Client: Which surface of this dynein light chain from Ochrophyta does my 72-residue minibinder cover?

Target: MGEEWQNSEDTAFQPEEVEPLLNDVVAKVLANEVYDESKVATWVDRICDQSMQKLTQMNKPFKYVVTCILMQKNGAGVHTGQSCFWDVANDNCARIAYPLASKKQAYDPRMYCVVTCFGVSM

Starting binder: GKSVQLKIVMSVRFQDKKNGIYSLKFVIEPPNFYLDEDGEDEDEQIKRYVEEIVDEYIEEAILEMLKKDEEQ

Backbone model:
């Protein structure tokens, strides 16, 4: 059967389309938050659930795996780094980190959060 | 410096071919890092460790996804 959602257009996984989606979710869930051990489980669940909802709404021929890692960050003071938390080398993977290196922080959230989306062809 | 015990909370979501959504959750206690060193070194140690475990757990989730597809 050749009835895909898109004709001859690129149906490949596009990290550049996914990354802004993930960043928006994380920024909204963690806005104005500081590490709180009692809330971490709720935060990671919300990030994964909202990311999956937005990903499936893209109507692409992929099944998704979404991971969210959140960890306490002890005392480093000044975050450096223009670059993302890491480079994305896999075409089927999008990965973002919070706090964003390119955004000034008014306060130190004392945590790292990393969200990864991996696309599996249907 | 002093060692610090960190806890990492990881949540994973994947879907089956009927669009059911499944979840896995892990609490991971990594080995002690020397996290009271220069901030740059701490961040890079943490970054590398996180990258390694994310890749490992994504592979585990894909295997579970395939198992769910076979059960249907």
């Amino acid at each position: 059967m050749g009835e895909e959602w898109q004709n001859s257009e690129d149906t490949a996984f596009q990290p550049e389309e996914v990354e802004p989606l993930l960043n928006d979710v994380v920024a909204k869930v963690l806005a104005n938050e500081v590490y709180d051990e009692s809330k971490v489980a709720t935060w990671v669940d919300r990030i994964c659930d909202q990311s999956m909802q937005k990903l499936t709404q893209m109507n692409k021929p992929f099944k998704y795996v979404v991971t969210c890692i959140l960890m306490q960050k002890n005392g480093a003071g000044v975050h450096t780094g223009q670059s993302c938390f890491w480079d994305v080398a896999n075409d089927n993977c999008a990965r973002i980190a919070y706090p964003l290196a390119s955004k000034k922080q008014a306060y130190d959230p004392r945590m790292y959060c990393v969200v990864t989306c991996f696309g599996v062809s249907m | 410096g002093k060692s610090v015990q960190l806890k990492i909370v990881m949540s994973v979501r994947f879907q089956d071919k009927k669009n059911g959504i499944y979840s896995l959750k892990f609490v991971i206690e990594p080995p002690n890092f020397y996290l009271d060193e220069d901030g740059e070194d701490e961040d890079e140690q943490i970054k590398r460790y996180v990258e390694e475990i994310v890749d490992e757990y994504i592979e585990e989730a894909i295997l579970e996804m395939l198992k769910k597809d076979e059960e249907q």

Consultant: The binder's first strand pairs with the target's strand from V66 to L70, beside a helix bearing V44, D45 and D49. The binder's helix lies across the target's sheet, over I69, W86 and F118. Every structure and binding effect here is computed, not measured.

Client: What would you expect from S11->K, V12->T and Q15->T?

Consultant: Weaker binding, likely. Binder S11 originally hydrogen-bonds to target D45, while V12 and Q15 touch target T67 and K63. The variant has no reliable modelled placement, so no single replacement can be blamed.

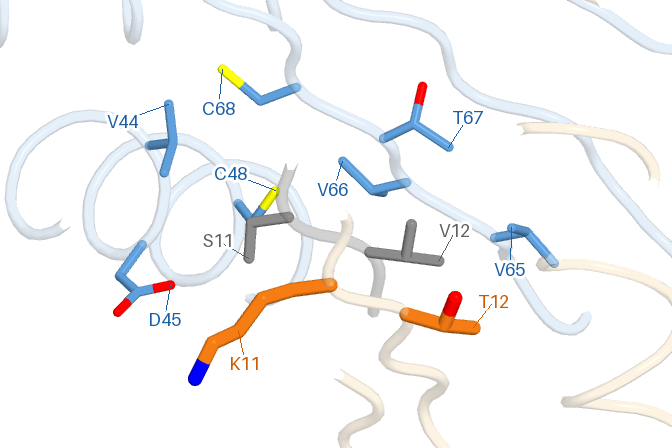
S11->K and V12->T overlaid on the earlier pose near target D45 and T67, with old side chains gray, new ones orange and target residues blue. In every panel, a dashed line is a polar contact in that particular model; the description keeps to bonds found in a majority of the models.

Client: What's the verdict on Q5->P, V9->T and R13->I?

Consultant: Unfavorable: weaker predicted binding, again without a dependable pose. Isoleucine cannot make binder R13's salt bridges to target D45 and D49, which may contribute. The starting design stays the running best.

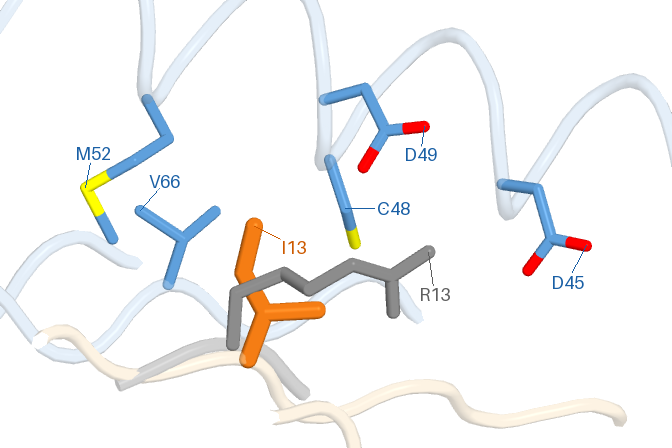
R13->I beside target D45, C48 and D49.

Client: What affinity change is expected for V9->T, V12->T and K47->E?

Consultant: A large predicted increase. Threonine keeps valine's strand-friendly branching and adds a hydroxyl. Binder T9 reaches target V44 as well as V40, and T12 gains a hydrogen bond to target V66's backbone. Binder position 47 leaves target F85 and W86 for H79. All three carry forward, sharing the credit.

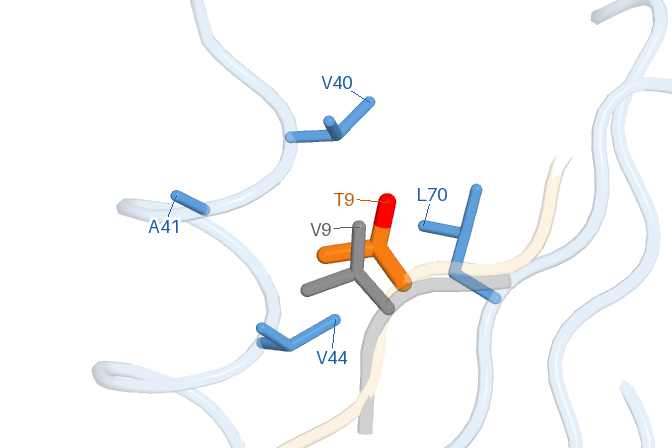
V9->T near target V40, V44 and L70.

Client: What follows from S11->K, Q15->T and V54->T?

Consultant: Decline, predicted to be large. Binder K11 forms a salt bridge with target D45, but may crowd a site that suits serine. T15 preserves the glutamine's contacts, while position 54 loses target W86, V114 and T116, keeping only I69.

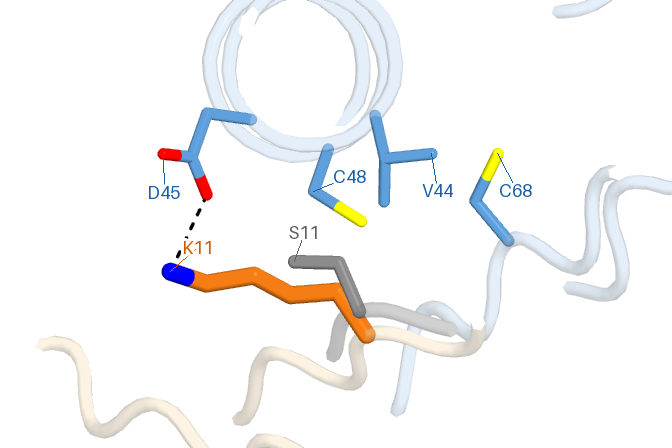
S11->K among target V44, D45 and C48.

Client: Characterise the effect of K7->S, M10->Q and Q15->T.

Consultant: Favorable: predicted binding improves. Binder position 7 trades a salt bridge with target E37 for a hydrogen bond to Y35. Q10 only grazes target I69, and T15 keeps the bonds to target Y64's backbone. Binder S11 and T12 gain hydrogen bonds to target T67, perhaps reflecting a better-seated strand. This becomes the running best.

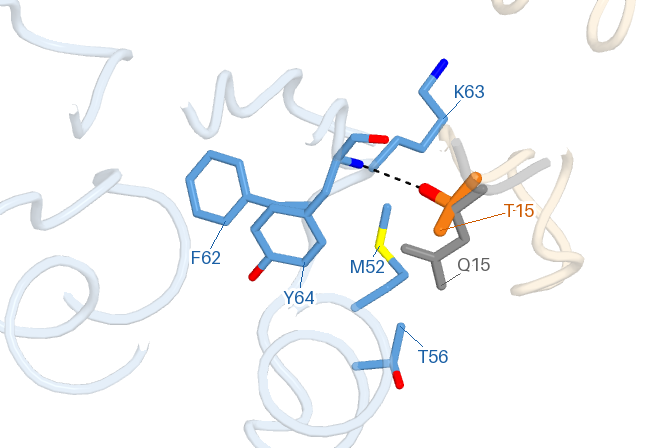
Q15->T near target M52 and Y64.

Client: What would you expect from N19->G, E51->N, I53->L and V54->T?

Consultant: Stronger binding, probably. Binder N51 keeps target W86 and adds a hydrogen bond to R95, while T54 exchanges target I69 for R95. Small polar groups plausibly suit that arginine's surroundings. L53 still rests on target I69, and G19 makes no lasting contact. All four carry forward.

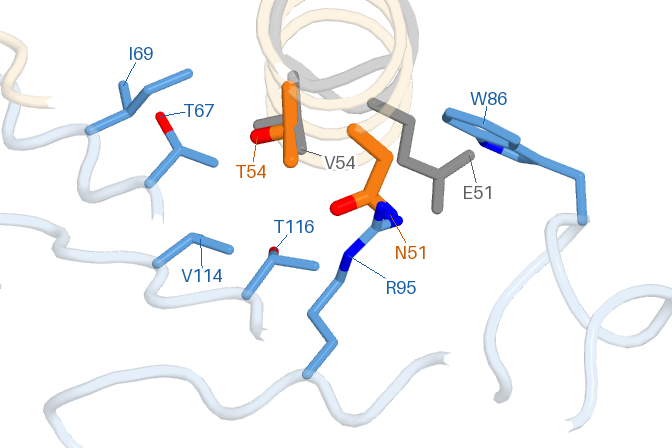
V54->T and E51->N near target W86, R95 and T116.

Client: What's the verdict on N51->E, E52->S and D55->E?

Consultant: Unfavorable: weaker predicted binding. Binder position 51 loses its hydrogen bond to target R95, and 55 its salt bridge; 52 stays out of contact. Glutamate retains aspartate's charge, so length appears to matter.

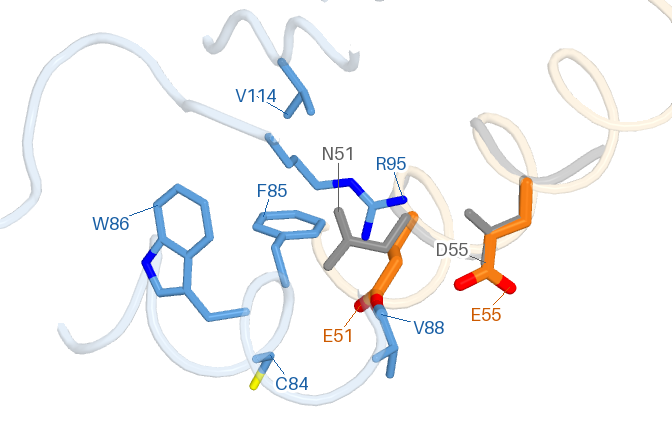
N51->E and D55->E near target W86 and R95.

Client: What affinity change is expected for L6->E, S7->G and V50->P?

Consultant: A large predicted decrease, with no trustworthy pose. Binder V50 normally sits against target I69, Y112 and V114, and proline could disrupt its helix. Glycine might also loosen position 7's backbone pairing with target Q72.

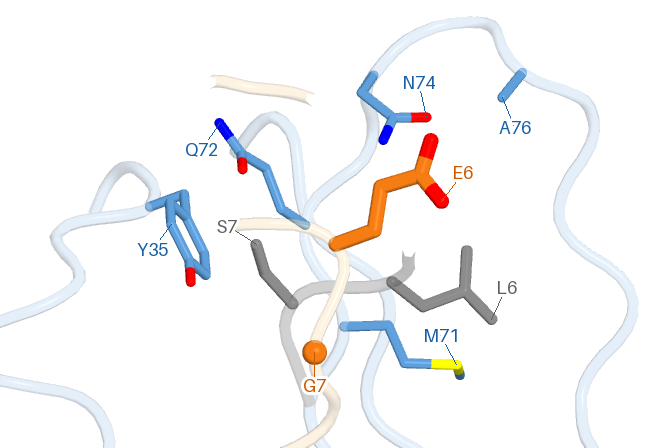
S7->G and L6->E near target M71 and Q72.

Client: A verdict on I8->W, T12->L and K17->W?

Consultant: Decline, a steep one in the predictions. Binder W8 and L12 add nonpolar contact and position 17 stays peripheral, but leucine loses threonine's hydrogen bond to target T67. Extra bulk seems a poor substitute.

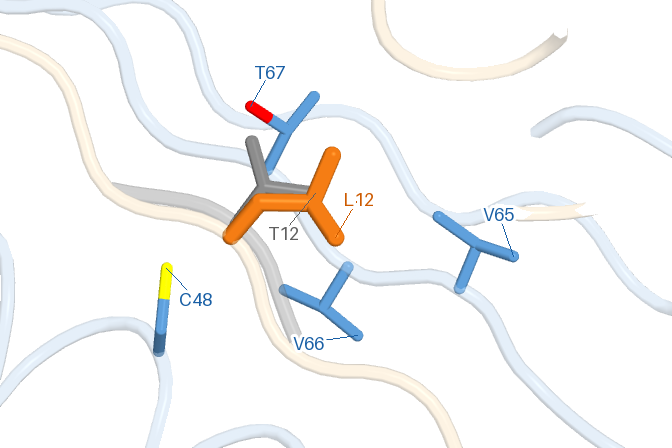
T12->L beside target V65 and T67.

Client: How would you characterise R13->I, E52->S and Y57->G?

Consultant: Unfavorably: predicted binding suffers. Binder I13 touches target C48 and M52 but forfeits the salt bridges to D45 and D49. G57 loses target I69 and may destabilize the binder's helix. Either could explain it.

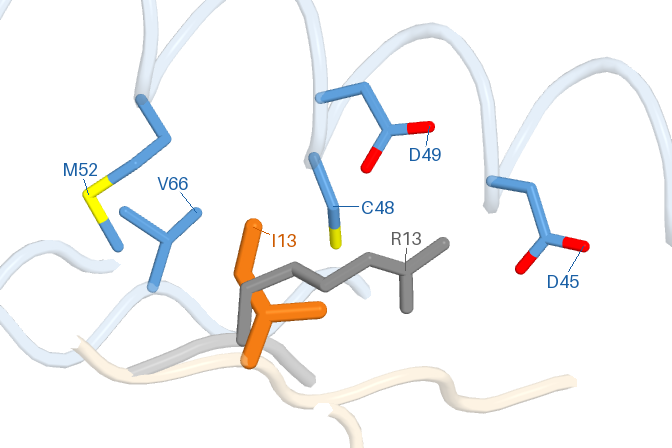
R13->I near target D45, D49 and M52.

Client: What would you expect from S11->K, D41->Y and A61->M?

Consultant: Much weaker binding, likely. Binder Y41 gains target N74 and M61 adds T67. K11 again pairs with target D45, but loses V44, and binder T15 drops a bond to target Y64's backbone. The lysine may be unsettling the strand.

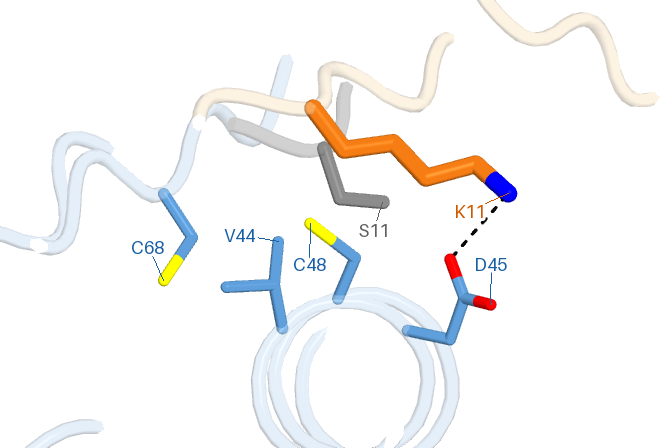
S11->K beside target V44, D45 and C48.

Client: What's the verdict on E40->Q, R48->A and M65->F?

Consultant: Strongly unfavorable in the predictions. Binder positions 40 and 48 had little or no contact. F65 keeps target K63 and V120 but loses Y64, so a rigid ring may fit less well than flexible methionine. Binder D43's salt bridge to target K73 also disappears.

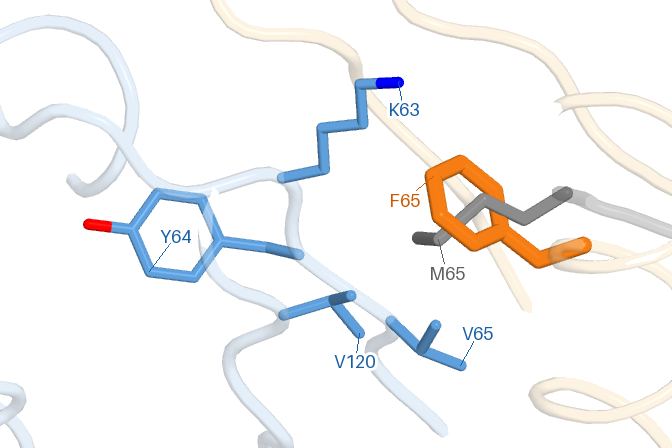
M65->F near target K63, Y64 and V120.

Client: What affinity change is expected for S11->F, K17->M and E47->W?

Consultant: A large predicted decrease, although binder M17 meets target K63 and W47 settles against M71, Y112 and V114. F11 cannot make serine's hydrogen bond to target D45. As with lysine, size is a plausible problem.

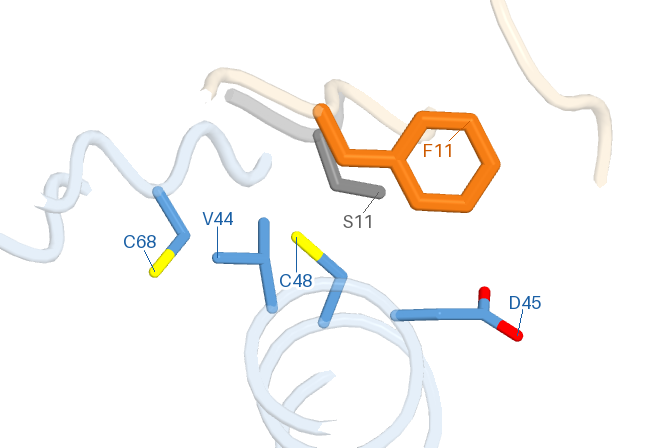
S11->F among target V44, D45 and C48.

Client: T12->W, R48->F, L53->D and Y57->H?

Consultant: Decline, predicted to be severe, with no credible pose. Tryptophan replaces the binder's small partner for target T67, and aspartate puts a charge where L53 met nonpolar target I69. Both are suspects only.

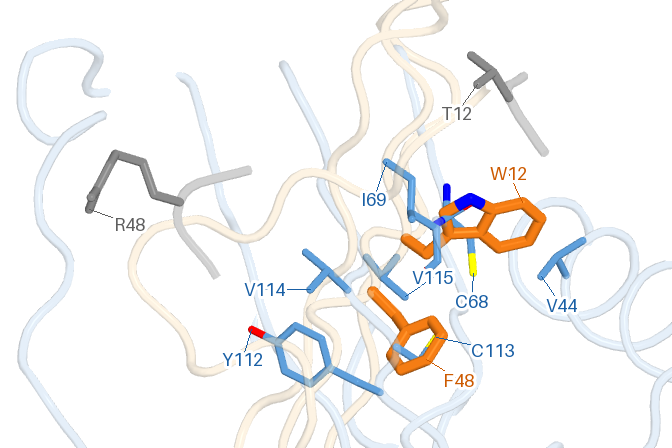
T12->W and R48->F overlaid on the earlier pose, with target C68, I69 and V114.

Client: Characterise N51->Y, E52->R and M65->E.

Consultant: Unfavorable: predicted binding suffers greatly. Binder Y51 loses the hydrogen bond to target R95, and R52 makes no steady contact. E65 gains a salt bridge with target K63 but abandons Y64 and V120, suggesting that nonpolar contact matters more there.

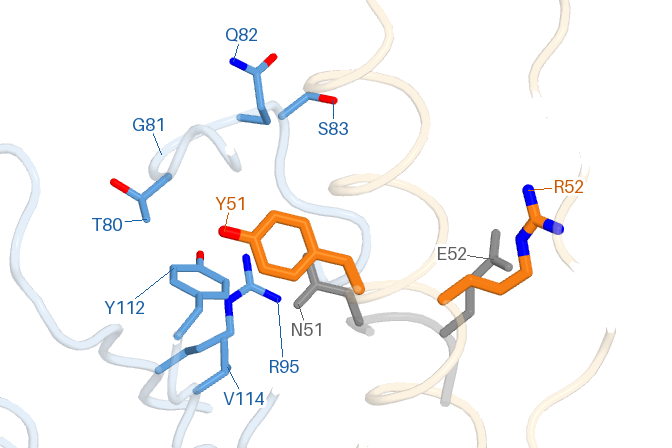
N51->Y and E52->R near target Q82, R95 and V114.

Client: What would you expect from R13->K, N51->D and I62->L?

Consultant: Roughly unchanged predicted binding. Binder K13 retains both salt bridges, D51 forms one with target R95, and L62 keeps target F118. Similar chemistry seems tolerated, but the running best stays.

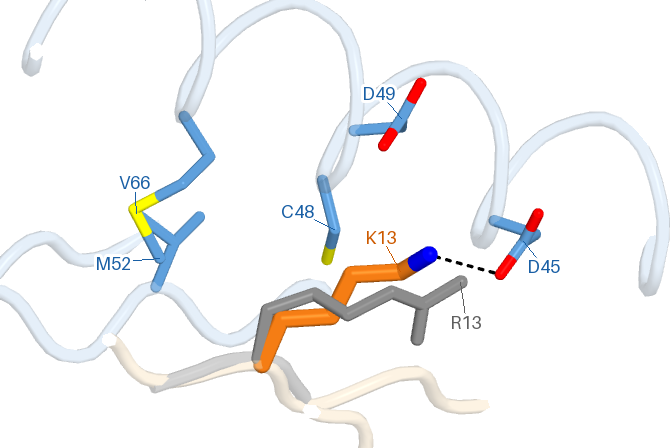
R13->K beside target D45 and D49.

Client: What's the verdict on F14->L, D41->K and R48->K?

Consultant: Unfavorable: much weaker predicted binding. Binder L14 still touches target V65, the other two positions lose only glancing contacts, and N51 no longer rests against target R95. These changes hardly explain so large a drop.

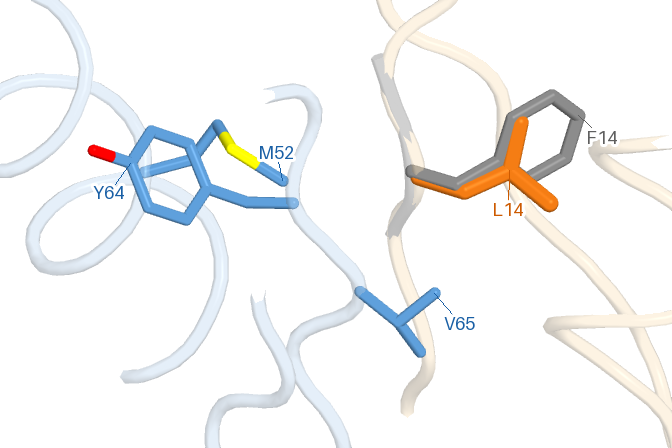
F14->L near target Y64 and V65.

Client: What affinity change is expected for E40->Q, D43->E, E44->M and E52->M?

Consultant: A predicted decrease. Binder position 43 swaps its salt bridge with target K73 for contacts with V78 and H79, and 44 loses its hydrogen bond to target Q82. Those polar links may help anchor the helix. The other two positions stay clear of the target.

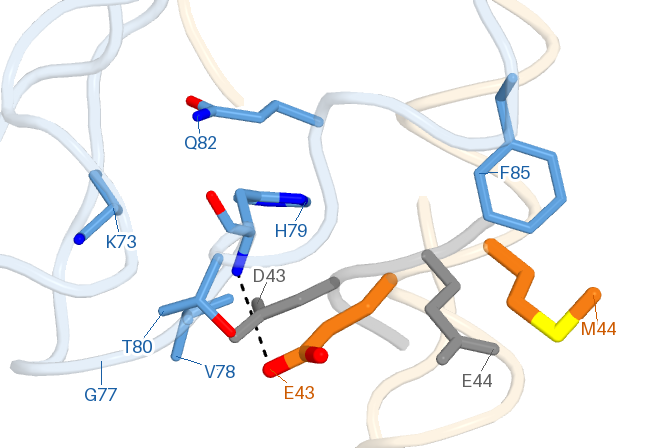
D43->E and E44->M near target K73, H79 and Q82.

Client: A verdict on S7->Q, I8->Y, T9->W and T12->I?

Consultant: Decline, as predicted binding goes. Binder Y8 gains firmer contact with target I69 and M71, but Q7 loses the backbone bond to Q72, W9 loses V44, and I12 cannot hydrogen-bond to T67. Larger residues seem to spoil the strand's fit.

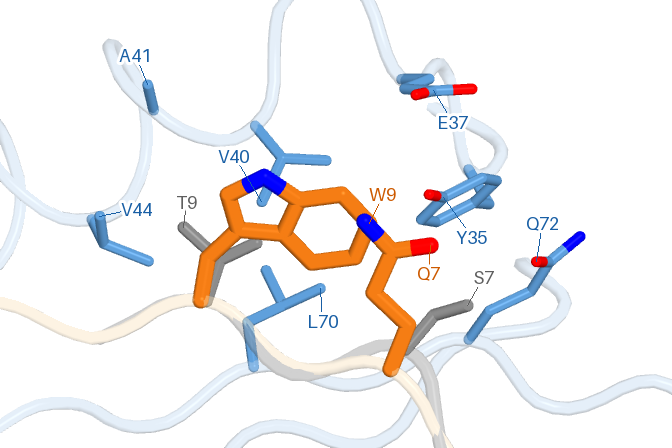
T9->W and S7->Q near target V40, V44 and Q72.

Client: Which design comes out best overall?

Consultant: The sixth variant, with a confidently modelled interface and far stronger predicted binding than the start. It carries K7->S, V9->T, M10->Q, V12->T, Q15->T, N19->G, K47->E, E51->N, I53->L and V54->T.

Final binder: GKSVQLSITQSTRFTDKKGGIYSLKFVIEPPNFYLDEDGEDEDEQIERYVNELTDEYIEEAILEMLKKDEEQ

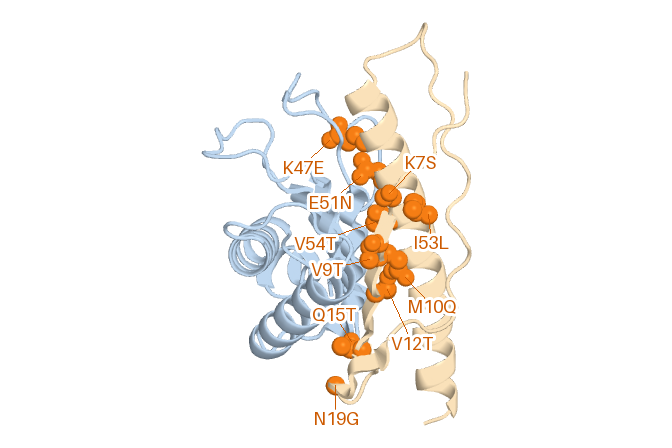
The final complex, with the target pale blue, the binder pale orange and side chains that differ from the start as orange spheres.

Client: So what does this target want?

Consultant: The predictions favor a binder strand paired along target Y64 to Q72, with small hydroxyl-bearing residues at 7, 9, 11, 12 and 15, and a positive charge at 13 for target D45 and D49. On the binder's helix, they favor nonpolar residues at 50, 53, 58 and 62 over target I69, V114 and F118, methionine at 65, short polar or acidic residues at 51 and 55 for target R95, and D43 and E44 for target K73 and Q82.

Replacements always come in groups here, so each preference is an inference. The predictions argue against bulk at binder positions 9, 11 and 12, losing the charge at 13, longer side chains at 51 and 55, and proline or glycine where the helix meets the target.